Researcher: The target is a SnoaL-like domain-containing protein from Bradyrhizobium.

Target sequence: MSEQITDRAAAGRFVETWCANWRKVDIDAVVSHFAENAEMRSPLALKLTESPVVAGAENIRAYWQKAYGHIDSADLKILNWSWDDTIARLTVWWQLGDARASEFMDFDGAGRVVRSEAFYGK

Starting minibinder: SENYNPKEQEVLNQLEDILILFAHLADVTFGQPDDDAILSAAGWFMKNARKTVKKSDLSKGQKRKMMRAARKLAKDYIEKKRAELAAQ

Co-folded model of the target and the binder:
Amino acid sequence: MSEQITDRAAAGRFVETWCANWRKVDIDAVVSHFAENAEMRSPLALKLTESPVVAGAENIRAYWQKAYGHIDSADLKILNWSWDDTIARLTVWWQLGDARASEFMDFDGAGRVVRSEAFYGK
Amino acid sequence: SENYNPKEQEVLNQLEDILILFAHLADVTFGQPDDDAILSAAGWFMKNARKTVKKSDLSKGQKRKMMRAARKLAKDYIEKKRAELAAQ
């Protein structure tokens, strides 16, 4: 069940849930927050598929299962996050082992992610 | 070249995907990874490969075969990256 993100406190709760789900690699739980027509852009998607854009929640689920479904992510850490209420954008910086990355998520009025982009690197 | 039945091929595909992830992470973390970073990425790959093979429903003999495949993937990755580093 998606909670509308109406303030920074609600964004923080989403980040906690997001991190907990990724630590368990519960991809279905992560995708459950995405709109059916959501789009995700990722340079890793380009390497694992033939496009950096993954369109649709079902395709995002399949991509994430391929990319992360067999990874031990219990050590995932949230380094920082920010919420921009004006455009309903959440940005999360995270670390897994030595790797650092960030991801933004744009939310619609029903509390679902409609667009996301992943950035890898320091 | 080794032949893999469908269950073995599924595990092999998973191993290849794990390697792609850790190779990508090393590239973006270090730009051009030095030898230590290359070996570290191979180590993280092997750690997750062992867990994946252990969790599979393959026989003990098949699991040994898949671990040989994992070691070959790691070796090929290291050789490829070292060659790239030497060409710079």

Modeller: All structures and effects here come from prediction, with no binding measured.

Researcher: What happens when the binder takes L to M at position 25 and D to P at position 27?

Modeller: Predicted affinity is about the same, so the starting design stays. In the binder's first helix, M25 keeps leucine's contacts with target A99 and Y120 and adds W94. P27 trades a salt bridge to target K47 for packing on K122, and binder V28 loses its packing. Gains and losses may cancel.

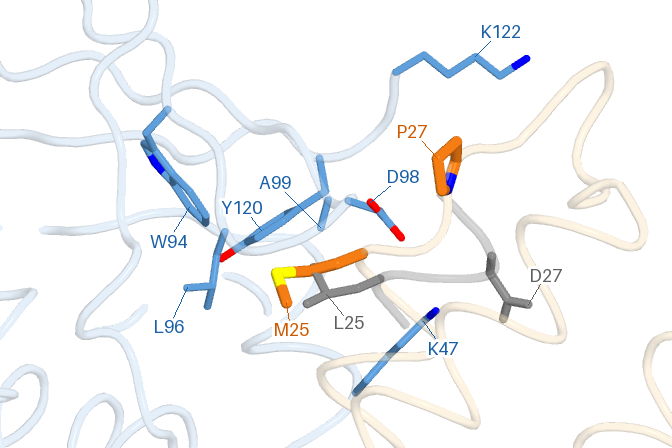
L to M at 25 and D to P at 27, with old side chains gray, new ones orange, and target residues including K47, W94 and K122 blue. These views use one predicted model apiece and draw its polar contacts as dashes; the text counts only contacts that most of the models share.

Researcher: And H to W at position 24 with L to R at position 25?

Modeller: This mutant is computed to be neutral and is not kept. W24 covers the same target patch as histidine, P43, L44, K47 and Y120, without the hydrogen bond to K47. R25 retains target A99 but loses Y120.

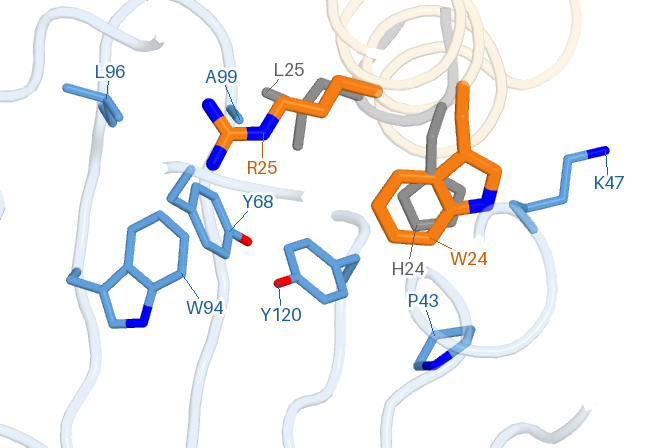
H to W at 24 and L to R at 25, near target P43, K47, A99 and Y120.

Researcher: What about I to V at position 18, L to K at 21 and K to I at 51?

Modeller: Predicted affinity falls sharply, and the mutant is dropped. It cannot be placed reliably on the target. Previously, I18 and L21 both lay against target I71, and K51 paired with target D72. Putting a charge in leucine's nonpolar site could be costly, as could losing the salt bridge.

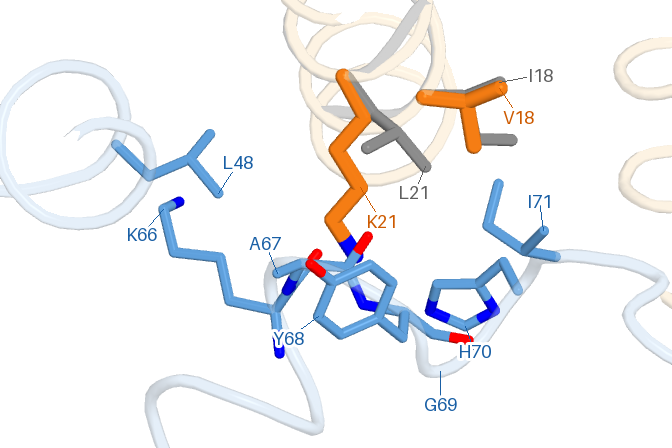
L to K at 21 and I to V at 18, overlaid on the earlier pose beside target Y68, H70 and I71.

Researcher: H to I at position 24, V to Y at 28 and T to Q at 52?

Modeller: Little change in affinity is expected, so the start remains. Y28 hydrogen-bonds to the backbone of target P43, and Q52 settles against target H70. Perhaps offsetting this, I24 gives up histidine's packing on target P43 and Y120 and its hydrogen bond to K47.

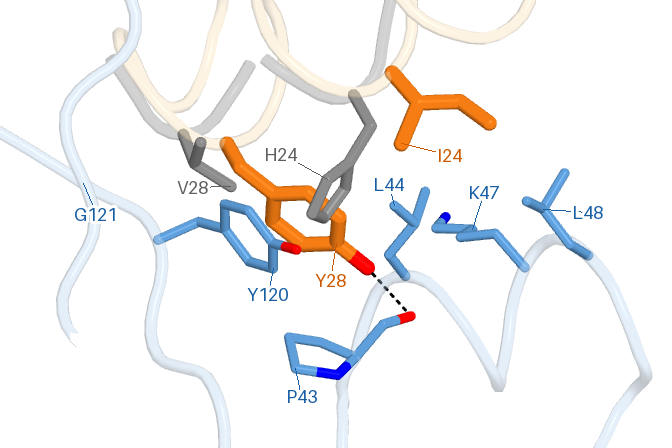
H to I at 24 and V to Y at 28, with target P43, K47 and Y120.

Researcher: How about L to I at position 21 and N to S at 48?

Modeller: Predicted affinity holds level, and neither is retained. Binder residue 21 shifts from target Y68 and I71 to L48 and A67. In the binder's second helix, the shorter S48 loses asparagine's hydrogen bond to the target D72 backbone, which appears dispensable here.

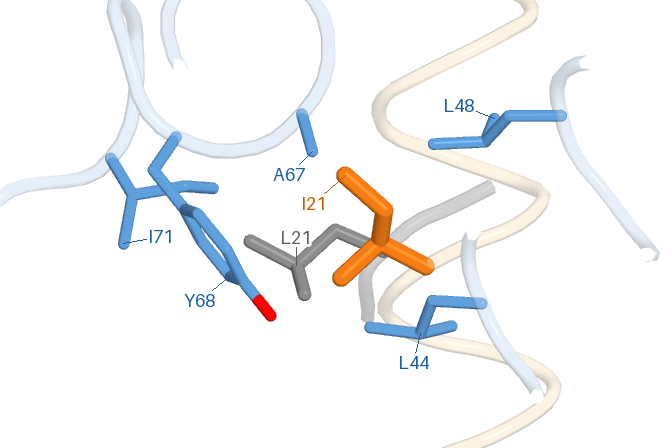
L to I at 21, among target L48, A67, Y68 and I71.

Researcher: F to Y at position 22 with H to A at 24?

Modeller: The pair is predicted to stabilize the complex greatly, making this the best design so far. F22 rested on target I71, whereas Y22 packs against L96 and hydrogen-bonds to D75, a good partner for its hydroxyl. The small A24 sits against target K47 and L48, relinquishing histidine's broader patch. The new bond, a reseated helix or both could explain the gain.

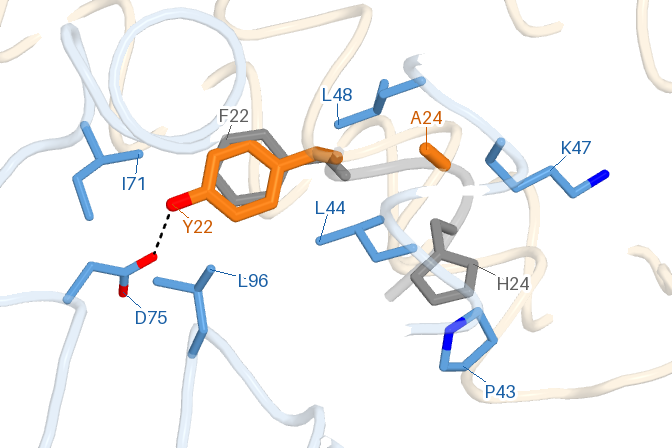
H to A at 24 and F to Y at 22, with target K47, L48, D75 and L96.

Researcher: On that background, I to T at position 18, K to Y at 47 and N to L at 48?

Modeller: They are computed to make little difference and are left behind. T18 loosens the contact with target H70, and binder Y47, like the lysine, only grazes the target. Binder L48 still meets target D72 but cannot hydrogen-bond through its side chain. A new bond from binder S40 to target D98 may compensate.

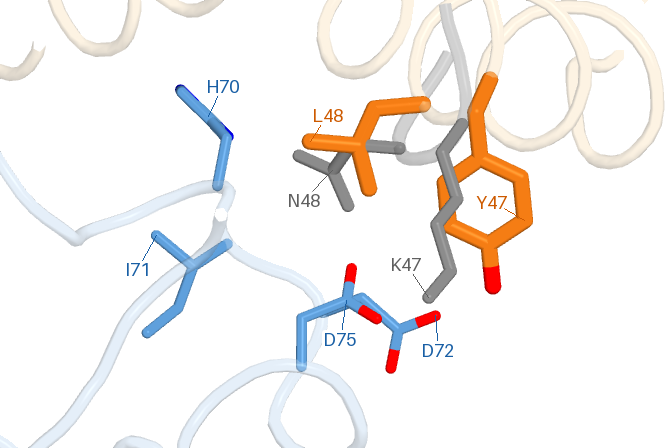
N to L at 48 and K to Y at 47, near target D72 and D75.

Researcher: What of D to A at position 17 and S to R at 40?

Modeller: Predicted affinity rises, and both carry forward. The contacts hardly explain it: A17 touches target H70 less than aspartate did, and R40 only brushes target D98, where serine had no steady partner. Removing a negative charge and adding a positive one may suit the target's nearby aspartates.

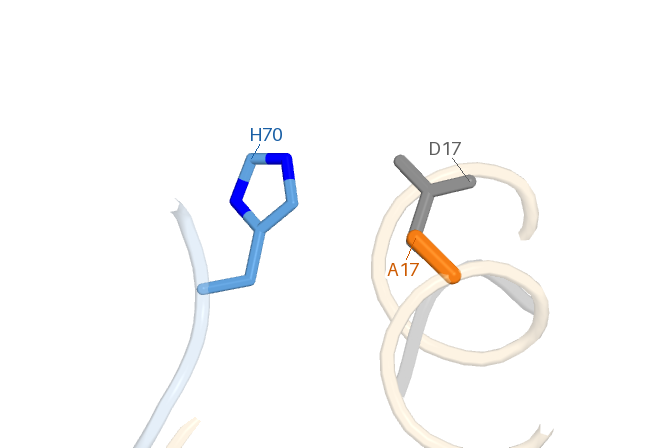
D to A at 17, beside target H70.

Researcher: Q to F at position 14 and L to V at 21?

Modeller: That is computed to be unfavorable, so neither stays. F14 lies on target H70 as glutamine did. V21 keeps target A67 but exchanges Y68 for I71, while binder Y22 leaves target L96. The shorter valine may fill its site less well, though F14 could also contribute.

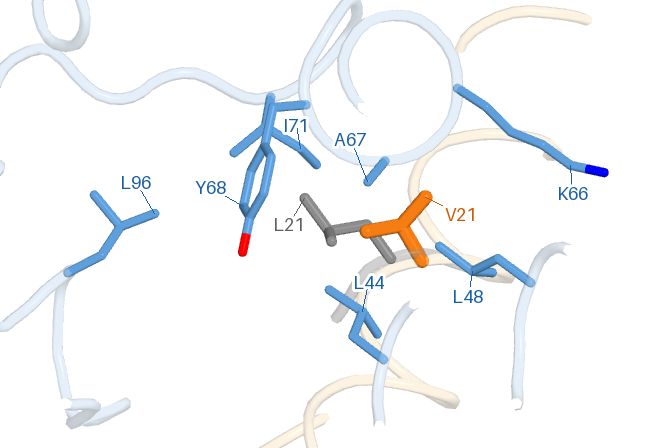
L to V at 21, among target A67, Y68, I71 and L96.

Researcher: L to M at position 25, D to Y at 27 and W to H at 44?

Modeller: These are expected to enhance affinity, and the mutant becomes the best design so far. Flexible M25 adds target L44 and W94 to leucine's L96, A99 and Y120. Y27 still lies against target K47, without the salt bridge. H44 packs less widely than tryptophan but hydrogen-bonds to target D98. Any of these might contribute, although methionine brought no net gain earlier alongside P27.

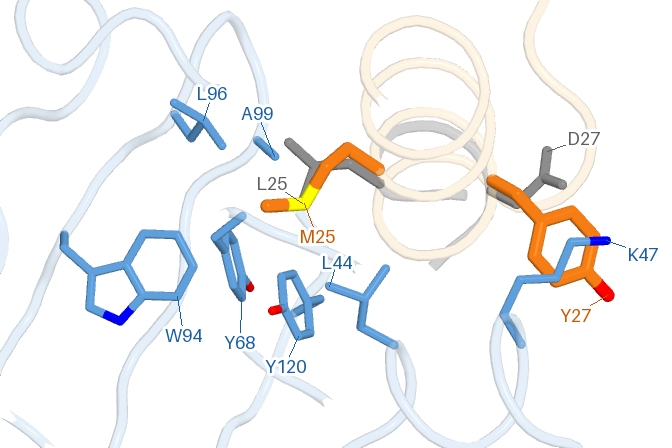
L to M at 25 and D to Y at 27, with target L44, K47, W94 and Y120.

Researcher: Then L to M at position 21, R to H at 40 and N to Y at 48?

Modeller: They are predicted to destabilize the complex severely and are discarded. H40 loses the salt bridge that R40 now makes with target D98, and M21 swaps target L96 for I71. Binder Y22 also loses its bond to target D75. Y48 engages the target loop from H70 to D72 more fully, apparently without making up for those losses.

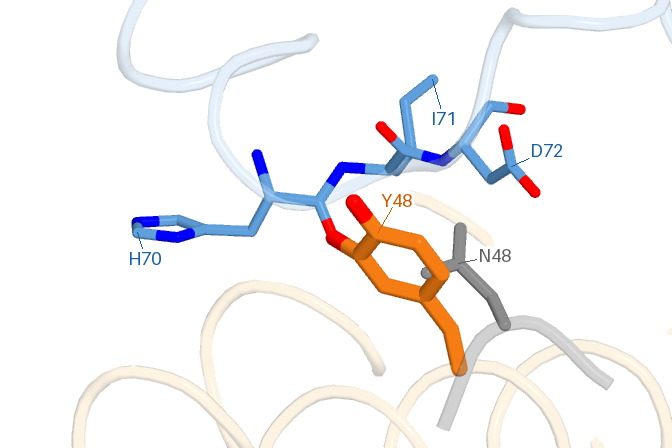
N to Y at 48, beside target H70, I71 and D72.

Researcher: I to H at position 18, F to K at 30 and N to F at 48?

Modeller: Predicted affinity falls steeply, so none is kept. With no dependable binding position, the new contacts are unknown. I18 had packed on target H70, F30 on target K122, and N48 had bonded to the target's loop backbone. Disturbing both ends of the interface may be too much.

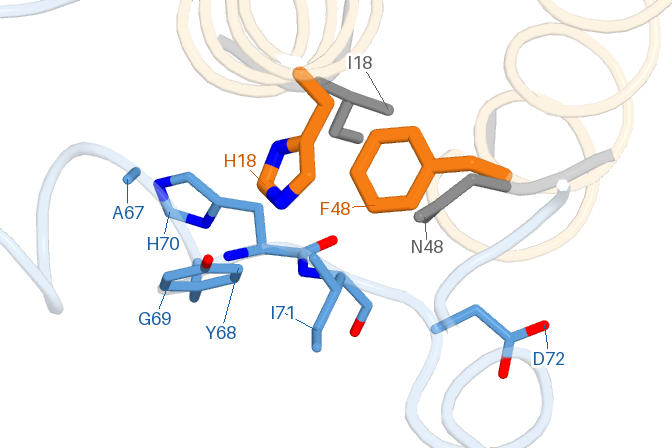
N to F at 48 and I to H at 18, superimposed on the earlier pose near target H70, I71 and D72.

Researcher: What about L to F at position 21 and Y to N at 22?

Modeller: This mutant is computed to be strongly unfavorable and is set aside. N22 loses the bond to target D75, probably for lack of reach. Bulkier F21 gains target L44 and I71 but loses L96, while binder M25 comes away from target L44, W94 and L96, suggesting disrupted central packing.

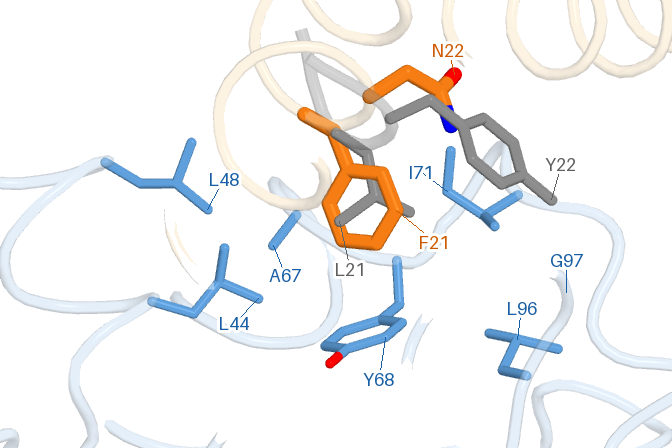
L to F at 21 and Y to N at 22, among target L44, Y68, I71 and L96.

Researcher: I to H at position 18, F to Q at 30 and H to Y at 44?

Modeller: They are expected to reduce affinity greatly and are not adopted. H18 loses the packing on target H70, Q30 leaves target K122, and Y44 lacks the hydrogen bond to target D98. The bond from binder Y22 to target D75 goes too, so the damage appears widespread.

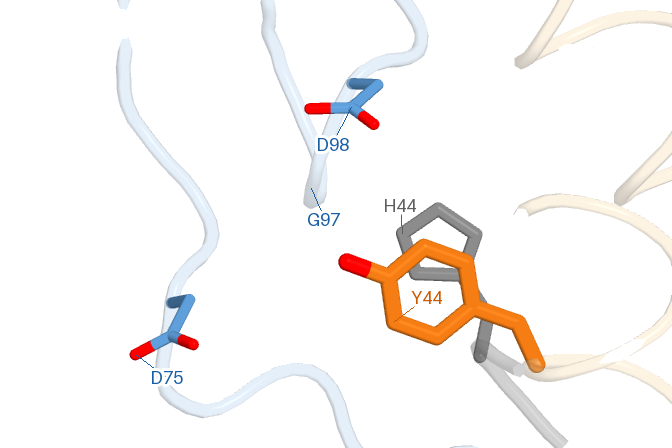
H to Y at 44, near target D75, G97 and D98.

Researcher: M to L at position 25 with H to Q at 44?

Modeller: Predicted affinity barely moves, and the best design so far stands. Q44 reproduces histidine's packing on target G97 and hydrogen bond to D98. L25 loses target W94 and Y120 but keeps L44, L96 and A99, suggesting that methionine's extra reach is not essential.

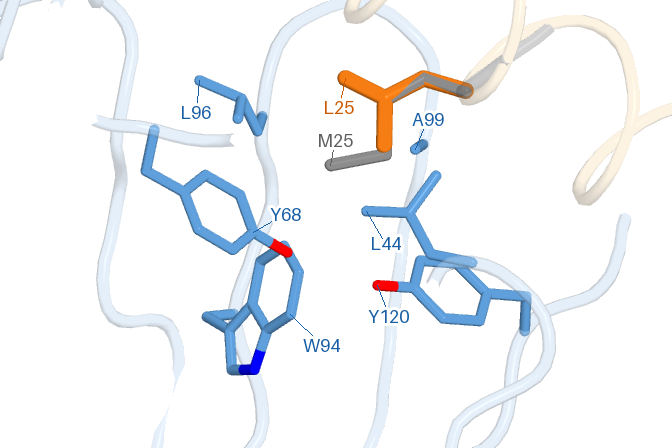
M to L at 25, among target L44, W94, L96, A99 and Y120.

Researcher: E to R at position 16 and I to E at 20?

Modeller: The computed effect is negligible, and neither carries forward. Binder position 16 has no steady target partner either way. E20 rests on target L48, which isoleucine only skimmed. Both positions seem peripheral.

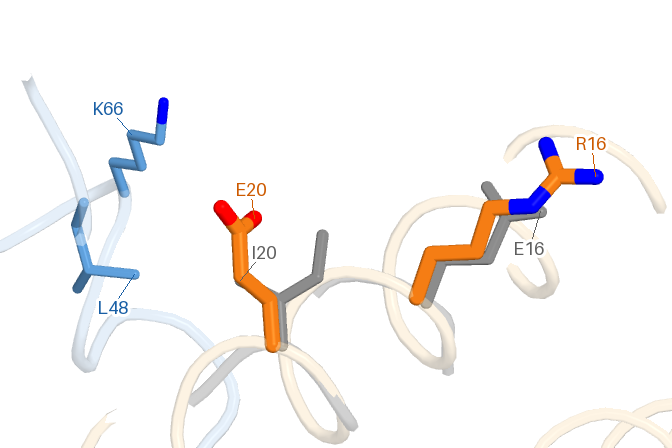
I to E at 20 and E to R at 16, with target L48 and K66.

Researcher: Q to N at position 14, T to V at 29 and R to T at 40?

Modeller: A large fall in affinity is predicted, so the mutant is dropped. N14 adds a hydrogen bond to target H70, and V29 adds packing on target G121 and K122. However, T40 cannot form arginine's salt bridge to target D98, and binder A24 and N48 lose contacts. The missing charge is a plausible cause, though it is not isolated.

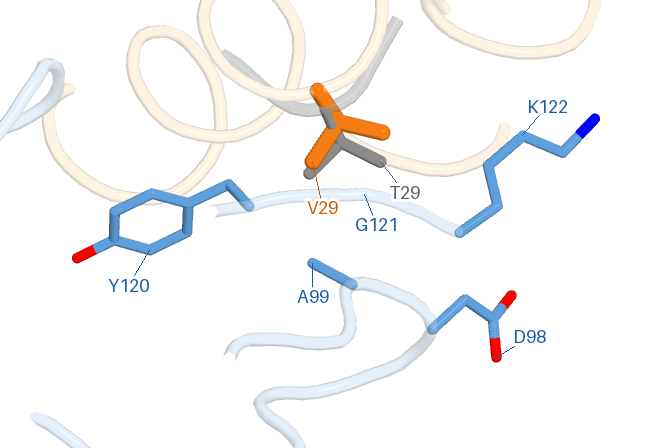
T to V at 29, near target A99, G121 and K122.

Researcher: Which design ranks highest overall?

Modeller: The one carrying A17, Y22, A24, M25, Y27, R40 and H44. Its interface is confidently modelled, and its predicted affinity is far above the start's.

Its sequence: SENYNPKEQEVLNQLEAILILYAAMAYVTFGQPDDDAILRAAGHFMKNARKTVKKSDLSKGQKRKMMRAARKLAKDYIEKKRAELAAQ

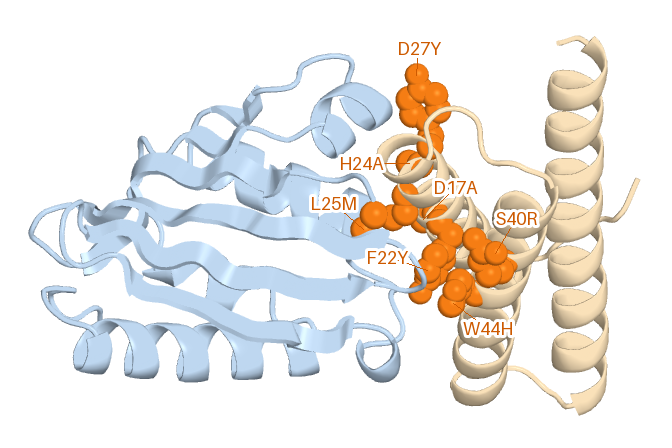
The final complex, with the target pale blue, the binder pale orange and side chains that differ from the start as orange spheres.

Researcher: What does this target want from a binder?

Modeller: Substitutions came in groups, so individual preferences are inferences. On the binder's first helix, the predictions favor leucine at 21 against target A67, Y68 and L96, and tyrosine at 22 bonding to target D75, accompanied by alanine at 24. Methionine or leucine at 25 suits the target's nonpolar patch around L44, L96 and A99. Binder I18, V28 and F30 extend the packing to target H70, Y120 and K122, respectively.

On the second helix, they favor polar partners for the target's acidic loops: arginine at 40 and histidine or glutamine at 44 for D98, and asparagine at 48 and lysine at 51 for D72.

They disfavor combinations that remove binder Y22, F30 or R40, or that introduce histidine at 18, an aromatic ring at 48, or lysine, valine, methionine or phenylalanine at 21. Added contacts at one position deserve caution when the modelled bonds to target D75 or D98 disappear with them.